This site on a bacterial DinI family protein poses a mixed chemical problem. An antibody Fv must cover nonpolar side chains on a helix and a neighbouring strand, satisfy exposed backbone groups, and accommodate several nearby arginines.

Target: MPKPFVRVSVDRERQLPILQIFSLARTMNERLRAAIPDVETVISITGRDDISIQDRTPYEVTVIEAICREIWQWPER

Starting Fv: VH: QVQLQQSGAELARPGASVKLSCKASGYTSGVIGINWVKQRTGQGLEWIGEIIPSLDETYYNEKFKGKATLTADKSSSTAYMQLSSLTSEDSAVYFCTRVVYSDNSLYEGMDYWGQGTLVTVSA VL: QAVVTQESALTTSPGETVTLTCRSSTGADDLDYDVNWVQEKPDHLFTGLIGGTSNRFPGVPARFSGSLIGDKAALTITGAQTEDEAIYFCALIFIQQTVFGGGTKLTVL

A model of the two together, with the target as the first chain:
């Protein structure tokens, strides 16, 4: 079965220090794996904030989005 | 001048372990990640993992968890990769390369590569 | 996991301009800042060319440039030379993961 994959995109215009981005990556990985042990998470620097979730049930998507919003505080869609 | 010098070729039997080294020399500013890459004959590149000694961070490709173990010795600027439970599928050339992370928002990326270490696993 | 796709082979001639492309399965946004281009010459000689999608590393000839074209990252060689015959890999460097493309074999005839 494919492993669940979460890509968290951080808008480059936020100009976050690189050490803060590594801290975000660690926090995301720890929190998401605590809820969904086999999840794979990456952080990408892009032109917009986003969360992309693959290969998961709607319930798990809701859990992942809630955790990511708590940590990163994305605007409501 | 930045250089990545890798250890010499390894010949091993199935089930054994080998430990490869990658010594970085030359001045560098920024956060340095040493990345390990596998290349089998006639095949592309597979990313194995990255170690960032200044942050005590180690990242692995899930395919290589349990196979590869990355460590580093900050005092000698040397990164290590141990390959365990060797099989013929582990016969390949293994490269180290660096990634430099900086606050000025662009990675310098994989600018310098080691010369490669051939690992041959023979029954 | 992200999948990075490149042309398997391209042929060009000395003096011509050739463009190699790199696409990510996770979308074009991943290509804005994370793309690296690496050259492999015979006997496993790897040289970094481009980092951060468009930034040429010191010492890399000016004929190599990195850019975005549509939904793809691109490596353009303007005025290809016979010595540019090589395999070119793109890599997408995320925090916590790096993914290589399959490589493009460039033949210069």
């Amino acid at each position: 079965m494919p492993k669940p994959f979460v890509r968290v995109s951080v808008d480059r215009e936020r100009q976050l220090p690189i050490l803060q981005i590594f801290s975000l990556a660690r926090t995301m990985n720890e929190r998401l794996r605590a809820a969904i042990p086999d999840v794979e998470t990456v952080i990408s620097i892009t032109g917009r904030d986003d969360i992309s979730i693959q290969d998961r049930t709607p319930y798990e998507v809701t859990v992942i989005e809630a955790i990511c919003r708590e940590i990163w505080q994305w605007p409501e869609r | 001048q930045v250089q990545l010098q890798q250890s010499g070729a390894e010949l091993a039997r199935p089930g054994a372990s080998v430990k490869l080294s990658c010594k970085a020399s030359g001045y560098t500013s920024g956060v340095i990640g040493i990345n390990w890459v596998k290349q089998r004959t006639g095949q592309g590149l597979e990313w194995i993992g990255e170690i960032i000694p200044s942050l005590d961070e180690t990242y692995y490709n899930e395919k290589f968890k349990g196979k590869a173990t990355l460590t580093a010795d900050k005092s000698s600027s040397t990164a290590y990769m141990q390959l365990s439970s060797l099989t013929s599928e582990d016969s390949a050339v293994y490269f180290c390369t660096r990634v430099v992370y900086s606050d000025n928002s662009l990675y310098e990326g994989m600018d310098y590569w080691g010369q490669g270490t051939l690992v041959t696993v023979s029954a | 996991q992200a999948v990075v796709t490149q042309e398997s082979a391209l042929t060009t001639s000395p003096g011509e301009t050739v463009t190699l492309t790199c696409r990510s399965s996770t979308g074009a946004d991943d290509l804005d800042y994370d793309v690296n281009w690496v050259q492999e010459k015979p006997d496993h000689l790897f040289t970094g060319l481009i980092g951060g999608t468009s930034n040429r590393f010191p010492g890399v000839p000016a004929r190599f440039s990195g850019s975005l074209i549509g939904d793809k990252a691109a490596l353009t060689i303007t005025g290809a030379q016979t010595e540019d015959e090589a395999i070119y890999f793109c890599a997408l460097i995320f925090i916590q993961q790096t993914v290589f493309g399959g490589g493009t074999k460039l033949t210069v005839l």

Every structure and binding outcome here is a prediction drawn from a modelled interface, not a measurement. Residues are numbered sequentially along each chain. Binder residues carry VH or VL, and the rest belong to the target. Each step edits the template, the best design so far.

## Step 1: VL 95

VL I95, in CDR-L3, packs against I21, F22 and I43 and forms a backbone hydrogen bond with I43. How would affinity compare after VL I95->Y?

Prediction: Lower than the template's. Tyrosine keeps those contacts and adds I18 and I45, but VL D34 loses its hydrogen bond to S44. The larger ring may disturb the fit along the strand.

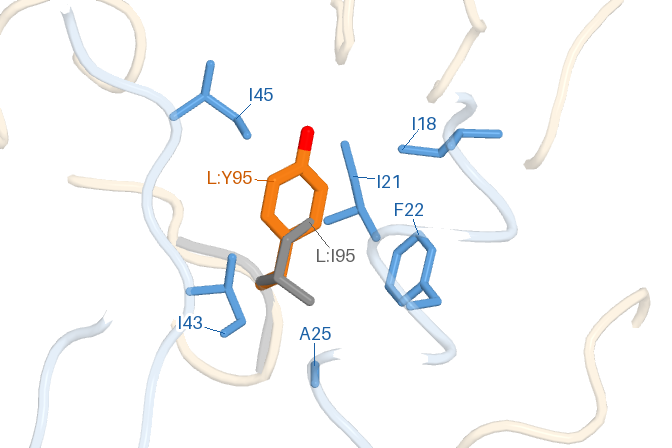
VL I95->Y near I18, I21, F22, I43 and I45, with the old side chain gray, the new one orange and target residues blue. Each close-up shows one of several predicted models, with close polar atoms joined by dashes; the description keeps to bonds found in a majority of the models.

## Step 2: VH 59 and VL 29

VH Y59 rests on F22, while VL D29 touches T46 and forms a salt bridge with R48. Do VH Y59->R and VL D29->E together favour complex formation?

Prediction: They disfavour it. The model finds no reliable pose, so neither the new contacts nor the responsible edit can be identified.

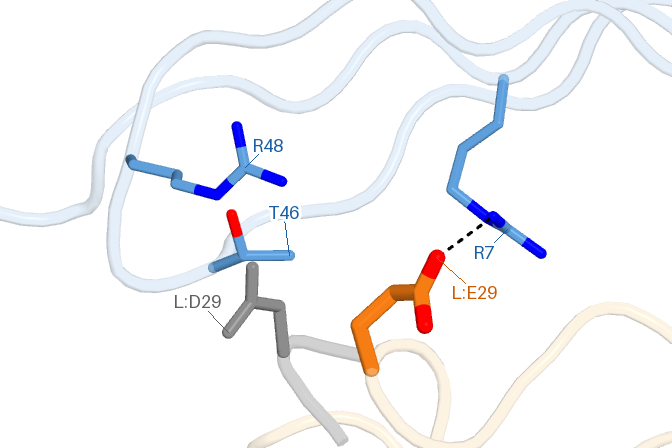
VL D29->E with R7, T46 and R48.

## Step 3: VL 30 and 95

VL D30, in CDR-L1, pairs with R7 and hydrogen-bonds to S44. VL I95 lies between helix and strand. Do VL D30->N and VL I95->L make the association less stable?

Prediction: Yes. Leucine keeps isoleucine's contacts and adds I45, but asparagine only grazes R7, and both VL D30 and VL D34 lose their bonds to S44. The missing charge is a plausible cause, though the edits are not separated.

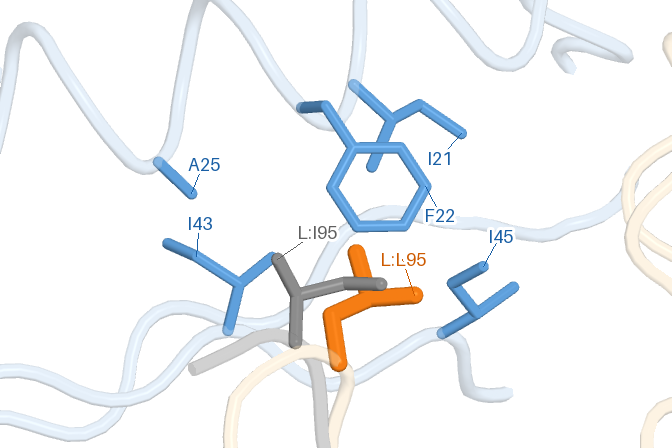
VL I95->L with I21, F22, I43 and I45.

## Step 4: VL 96

VL Q96, in CDR-L3, packs against the helix at A25. Should we expect VL Q96->M to improve the binder?

Prediction: Yes, by a large margin. Methionine keeps A25 and reaches T41 and V42 on the strand. Its flexible, nonpolar side chain probably fills this space without the cost of burying an amide. This design becomes the template.

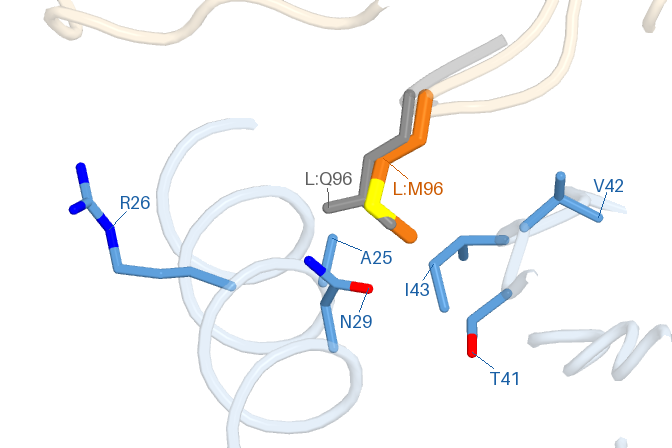
VL Q96->M with A25, N29, T41 and V42.

## Step 5: VH 101

VH Y101, in CDR-H3, lies against I18 and F22. Would VH Y101->I help the binder engage the target?

Prediction: No, it should greatly hinder engagement. Isoleucine touches the same residues, but VL M96 loses T41 and V42, and VH E62 loses its salt bridge to K3. The broad ring may be needed to seat the whole Fv.

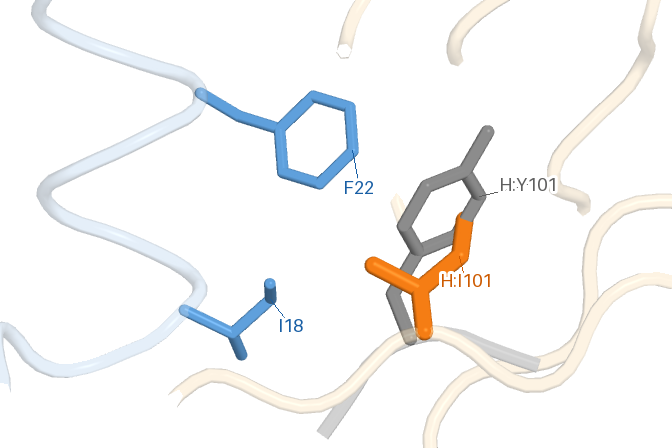
VH Y101->I with I18 and F22.

## Step 6: VH 57 and 108

VH E57, in CDR-H2, forms a salt bridge with R26. VH E108 has no stable target contact. What do VH E57->M and VH E108->R do to binding?

Prediction: They impair it. Methionine trades the salt bridge for packing on F22 and R26, arginine just brushes I45, and VL M96 loses V42. Making the binder more positive may suit this arginine-rich site poorly, but neither edit can be singled out.

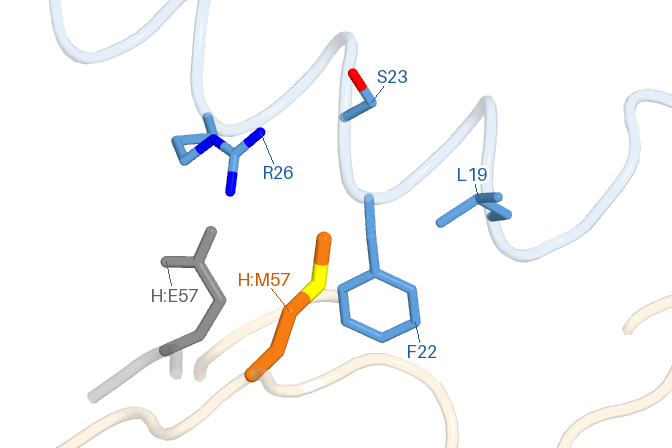
VH E57->M with L19, F22 and R26.

## Step 7: VH 57 and VL 94

VH E57 pairs with R26, and VL F94 covers V42 and S44. Imagine the template with VH E57->M and VL F94->S. How would its affinity compare?

Prediction: It would be lower. Methionine again packs on F22 and R26. Serine hydrogen-bonds to R7 and S44 but leaves V42, while VL D30 loses its bond to S44. The new polar contacts may not repay the lost packing.

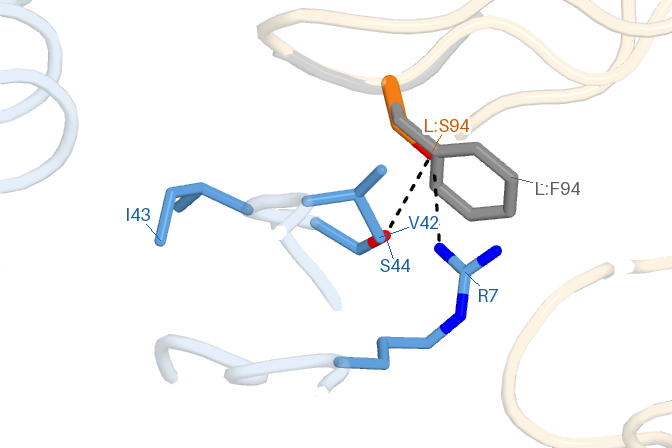
VL F94->S with R7, V42 and S44.

## Step 8: VL 94

The ring of VL F94 lies across the strand at V42 and S44. Is complex formation favoured by VL F94->G alone?

Prediction: It is disfavoured. Glycine scarcely reaches V42 and I43, and scattered contacts gained elsewhere do not compensate. Together with the serine result, this suggests the strand needs a substantial side chain over it.

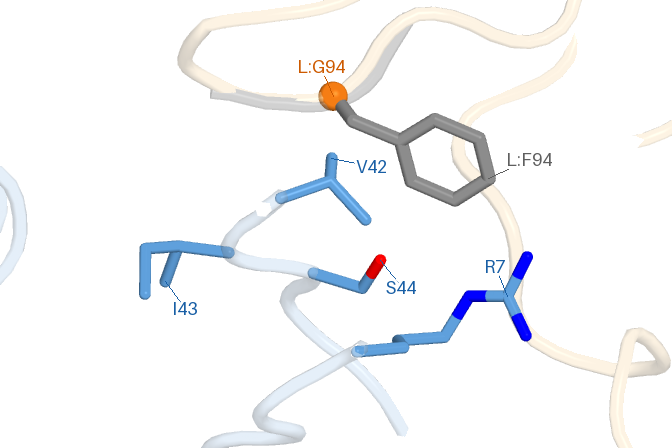
VL F94->G with R7, V42, I43 and S44.

## Step 9: VH 104

VH N104, in CDR-H3, has a hydrogen bond to R12 involving the backbone. Does VH N104->M make the association less stable?

Prediction: No, stability is about the same, so the template stays. Methionine only skims R12, suggesting that the original bond contributes little.

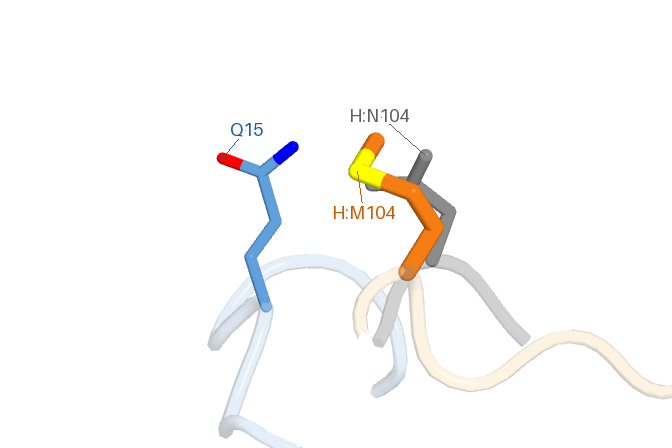
VH N104->M with Q15.

## Step 10: VH 55 and 101

VH L55 packs against L19 and F22, and VH Y101 against I18 and F22. Should VH L55->G with VH Y101->A improve the binder?

Prediction: No, expect a decline. Glycine makes no lasting contact, alanine hardly meets I18, and the pose shifts, bringing VH Y107 and VL M96 onto F22. Stripping two large side chains probably leaves the helix poorly supported.

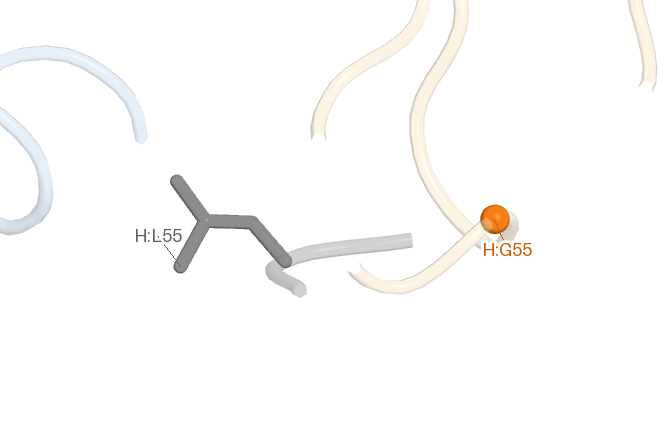
VH L55->G, with the old binder laid onto the new pose and no target residue near enough to draw.

## Step 11: VH 59 and VL 34

VH Y59 rests on F22, while VL D34, in CDR-L1, has only marginal contact with S44 in this template. Would VH Y59->W and VL D34->N help engagement?

Prediction: Yes, they should help. Tryptophan only grazes F22, but asparagine hydrogen-bonds to S44 and the I45 backbone, and VL F94 gains I43. An amide can donate hydrogen bonds where a carboxylate cannot, which may explain the gain, although neither edit is tested alone. Both enter the template.

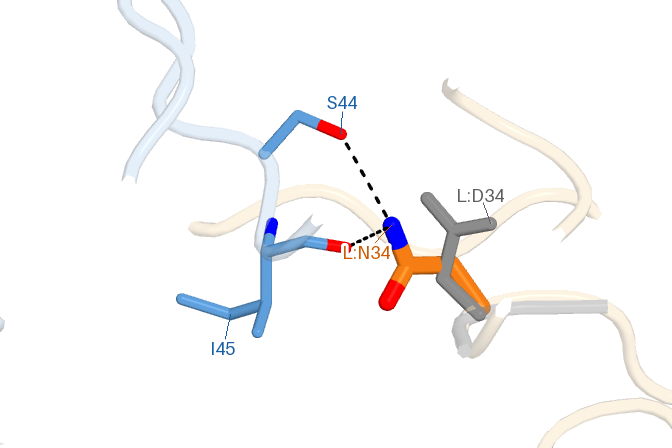
VL D34->N with S44 and I45.

## Step 12: VL 30

VL D30 still holds R7 by a salt bridge and S44 by a hydrogen bond. What does VL D30->T do to binding?

Prediction: It impairs binding. Threonine touches R7 but makes neither bond, and VL N34 also loses its bond to S44. Both neutral replacements at this position accompany a decline, suggesting that the carboxylate matters.

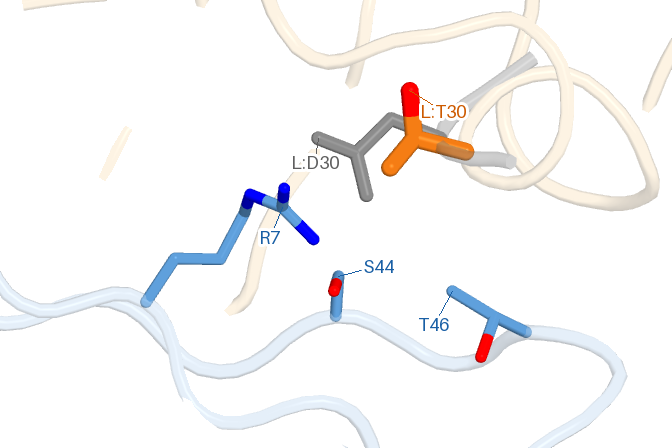
VL D30->T with R7, S44 and T46.

## Step 13: VH 57

VH E57 retains its salt bridge to R26. How would affinity compare with VH E57->M as the only edit?

Prediction: Roughly unchanged, and glutamate stays. Methionine packs on F22 and R26, and VH D56 gains a hydrogen bond to R26, perhaps offsetting the lost charge pair. The declines in steps 6 and 7 may therefore depend on the accompanying edits, though the template has since changed.

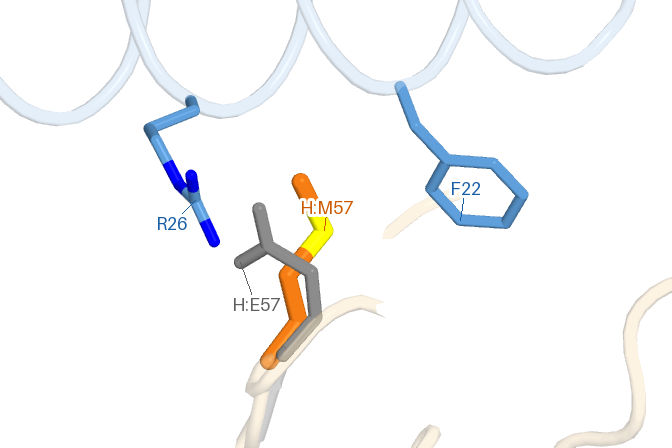
VH E57->M with F22 and R26.

## Step 14: VH 102 and VL 32

VH S102 just brushes I18, as VL D32 does G47. Do VH S102->T and VL D32->Q favour or disfavour the complex?

Prediction: Neither, and the template stands. Threonine remains at the fringe of I18, and glutamine at the fringe of T46 and G47. Both seem too peripheral to matter much.

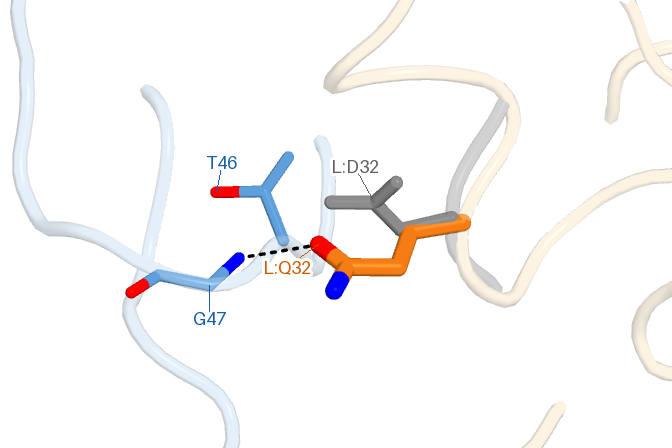
VL D32->Q with T46 and G47.

## Step 15: VH 108

VH E108, in CDR-H3, makes no steady contact with the target. Does VH E108->R alone destabilise the association?

Prediction: No, stability is about the same, and the edit is not kept. Arginine also finds no steady partner. Each edit from step 6 is thus tolerated alone on this template, and the contacts do not clearly explain their earlier joint decline.

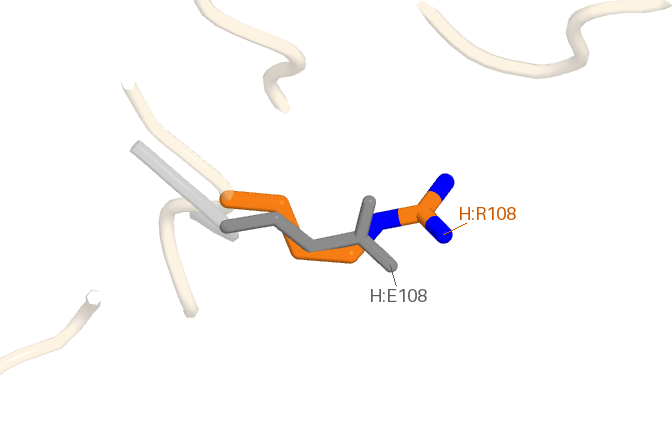
VH E108->R, with no target residue near enough to draw.

## What does this target want?

The best design is the one from step 11, carrying VL Q96->M, VH Y59->W and VL D34->N. It is predicted to bind far better than the start, with a confidently modelled interface.

Final Fv: VH: QVQLQQSGAELARPGASVKLSCKASGYTSGVIGINWVKQRTGQGLEWIGEIIPSLDETWYNEKFKGKATLTADKSSSTAYMQLSSLTSEDSAVYFCTRVVYSDNSLYEGMDYWGQGTLVTVSA VL: QAVVTQESALTTSPGETVTLTCRSSTGADDLDYNVNWVQEKPDHLFTGLIGGTSNRFPGVPARFSGSLIGDKAALTITGAQTEDEAIYFCALIFIMQTVFGGGTKLTVL

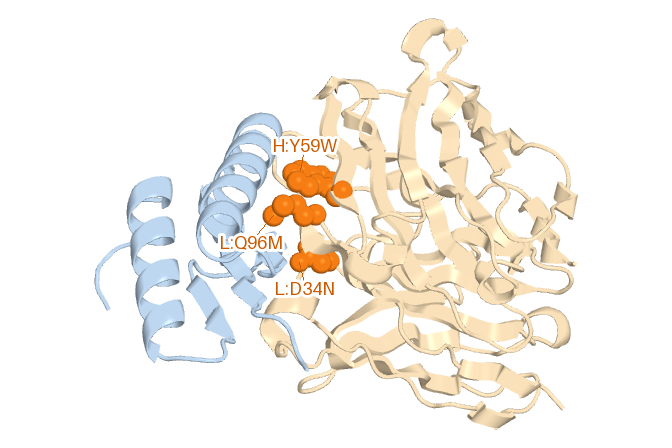
The whole final complex, with the target pale blue, the binder pale orange and side chains that differ from the start as orange spheres.

The predictions favour nonpolar cover across helix and strand. That means methionine at VL 96 spanning A25, T41 and V42, phenylalanine at VL 94 over V42, and isoleucine at VL 95 beside I21, F22 and I43. On the helix, they favour tyrosine at VH 101 against I18 and F22, with VH L55 alongside.

For polar contacts, they favour aspartate at VL 30 facing R7 and S44, and probably asparagine at VL 34, tested only together with VH W59. VH 57, 102, 104 and 108 and VL 32 appear more tolerant, though edits tolerated singly may not combine well.

The models argue against shrinking the aromatics at VH 101 and VL 94, placing tyrosine at VL 95, or neutralising VL 30. Extra local contacts are no guarantee of better predicted binding when an edit loosens its neighbours' hold.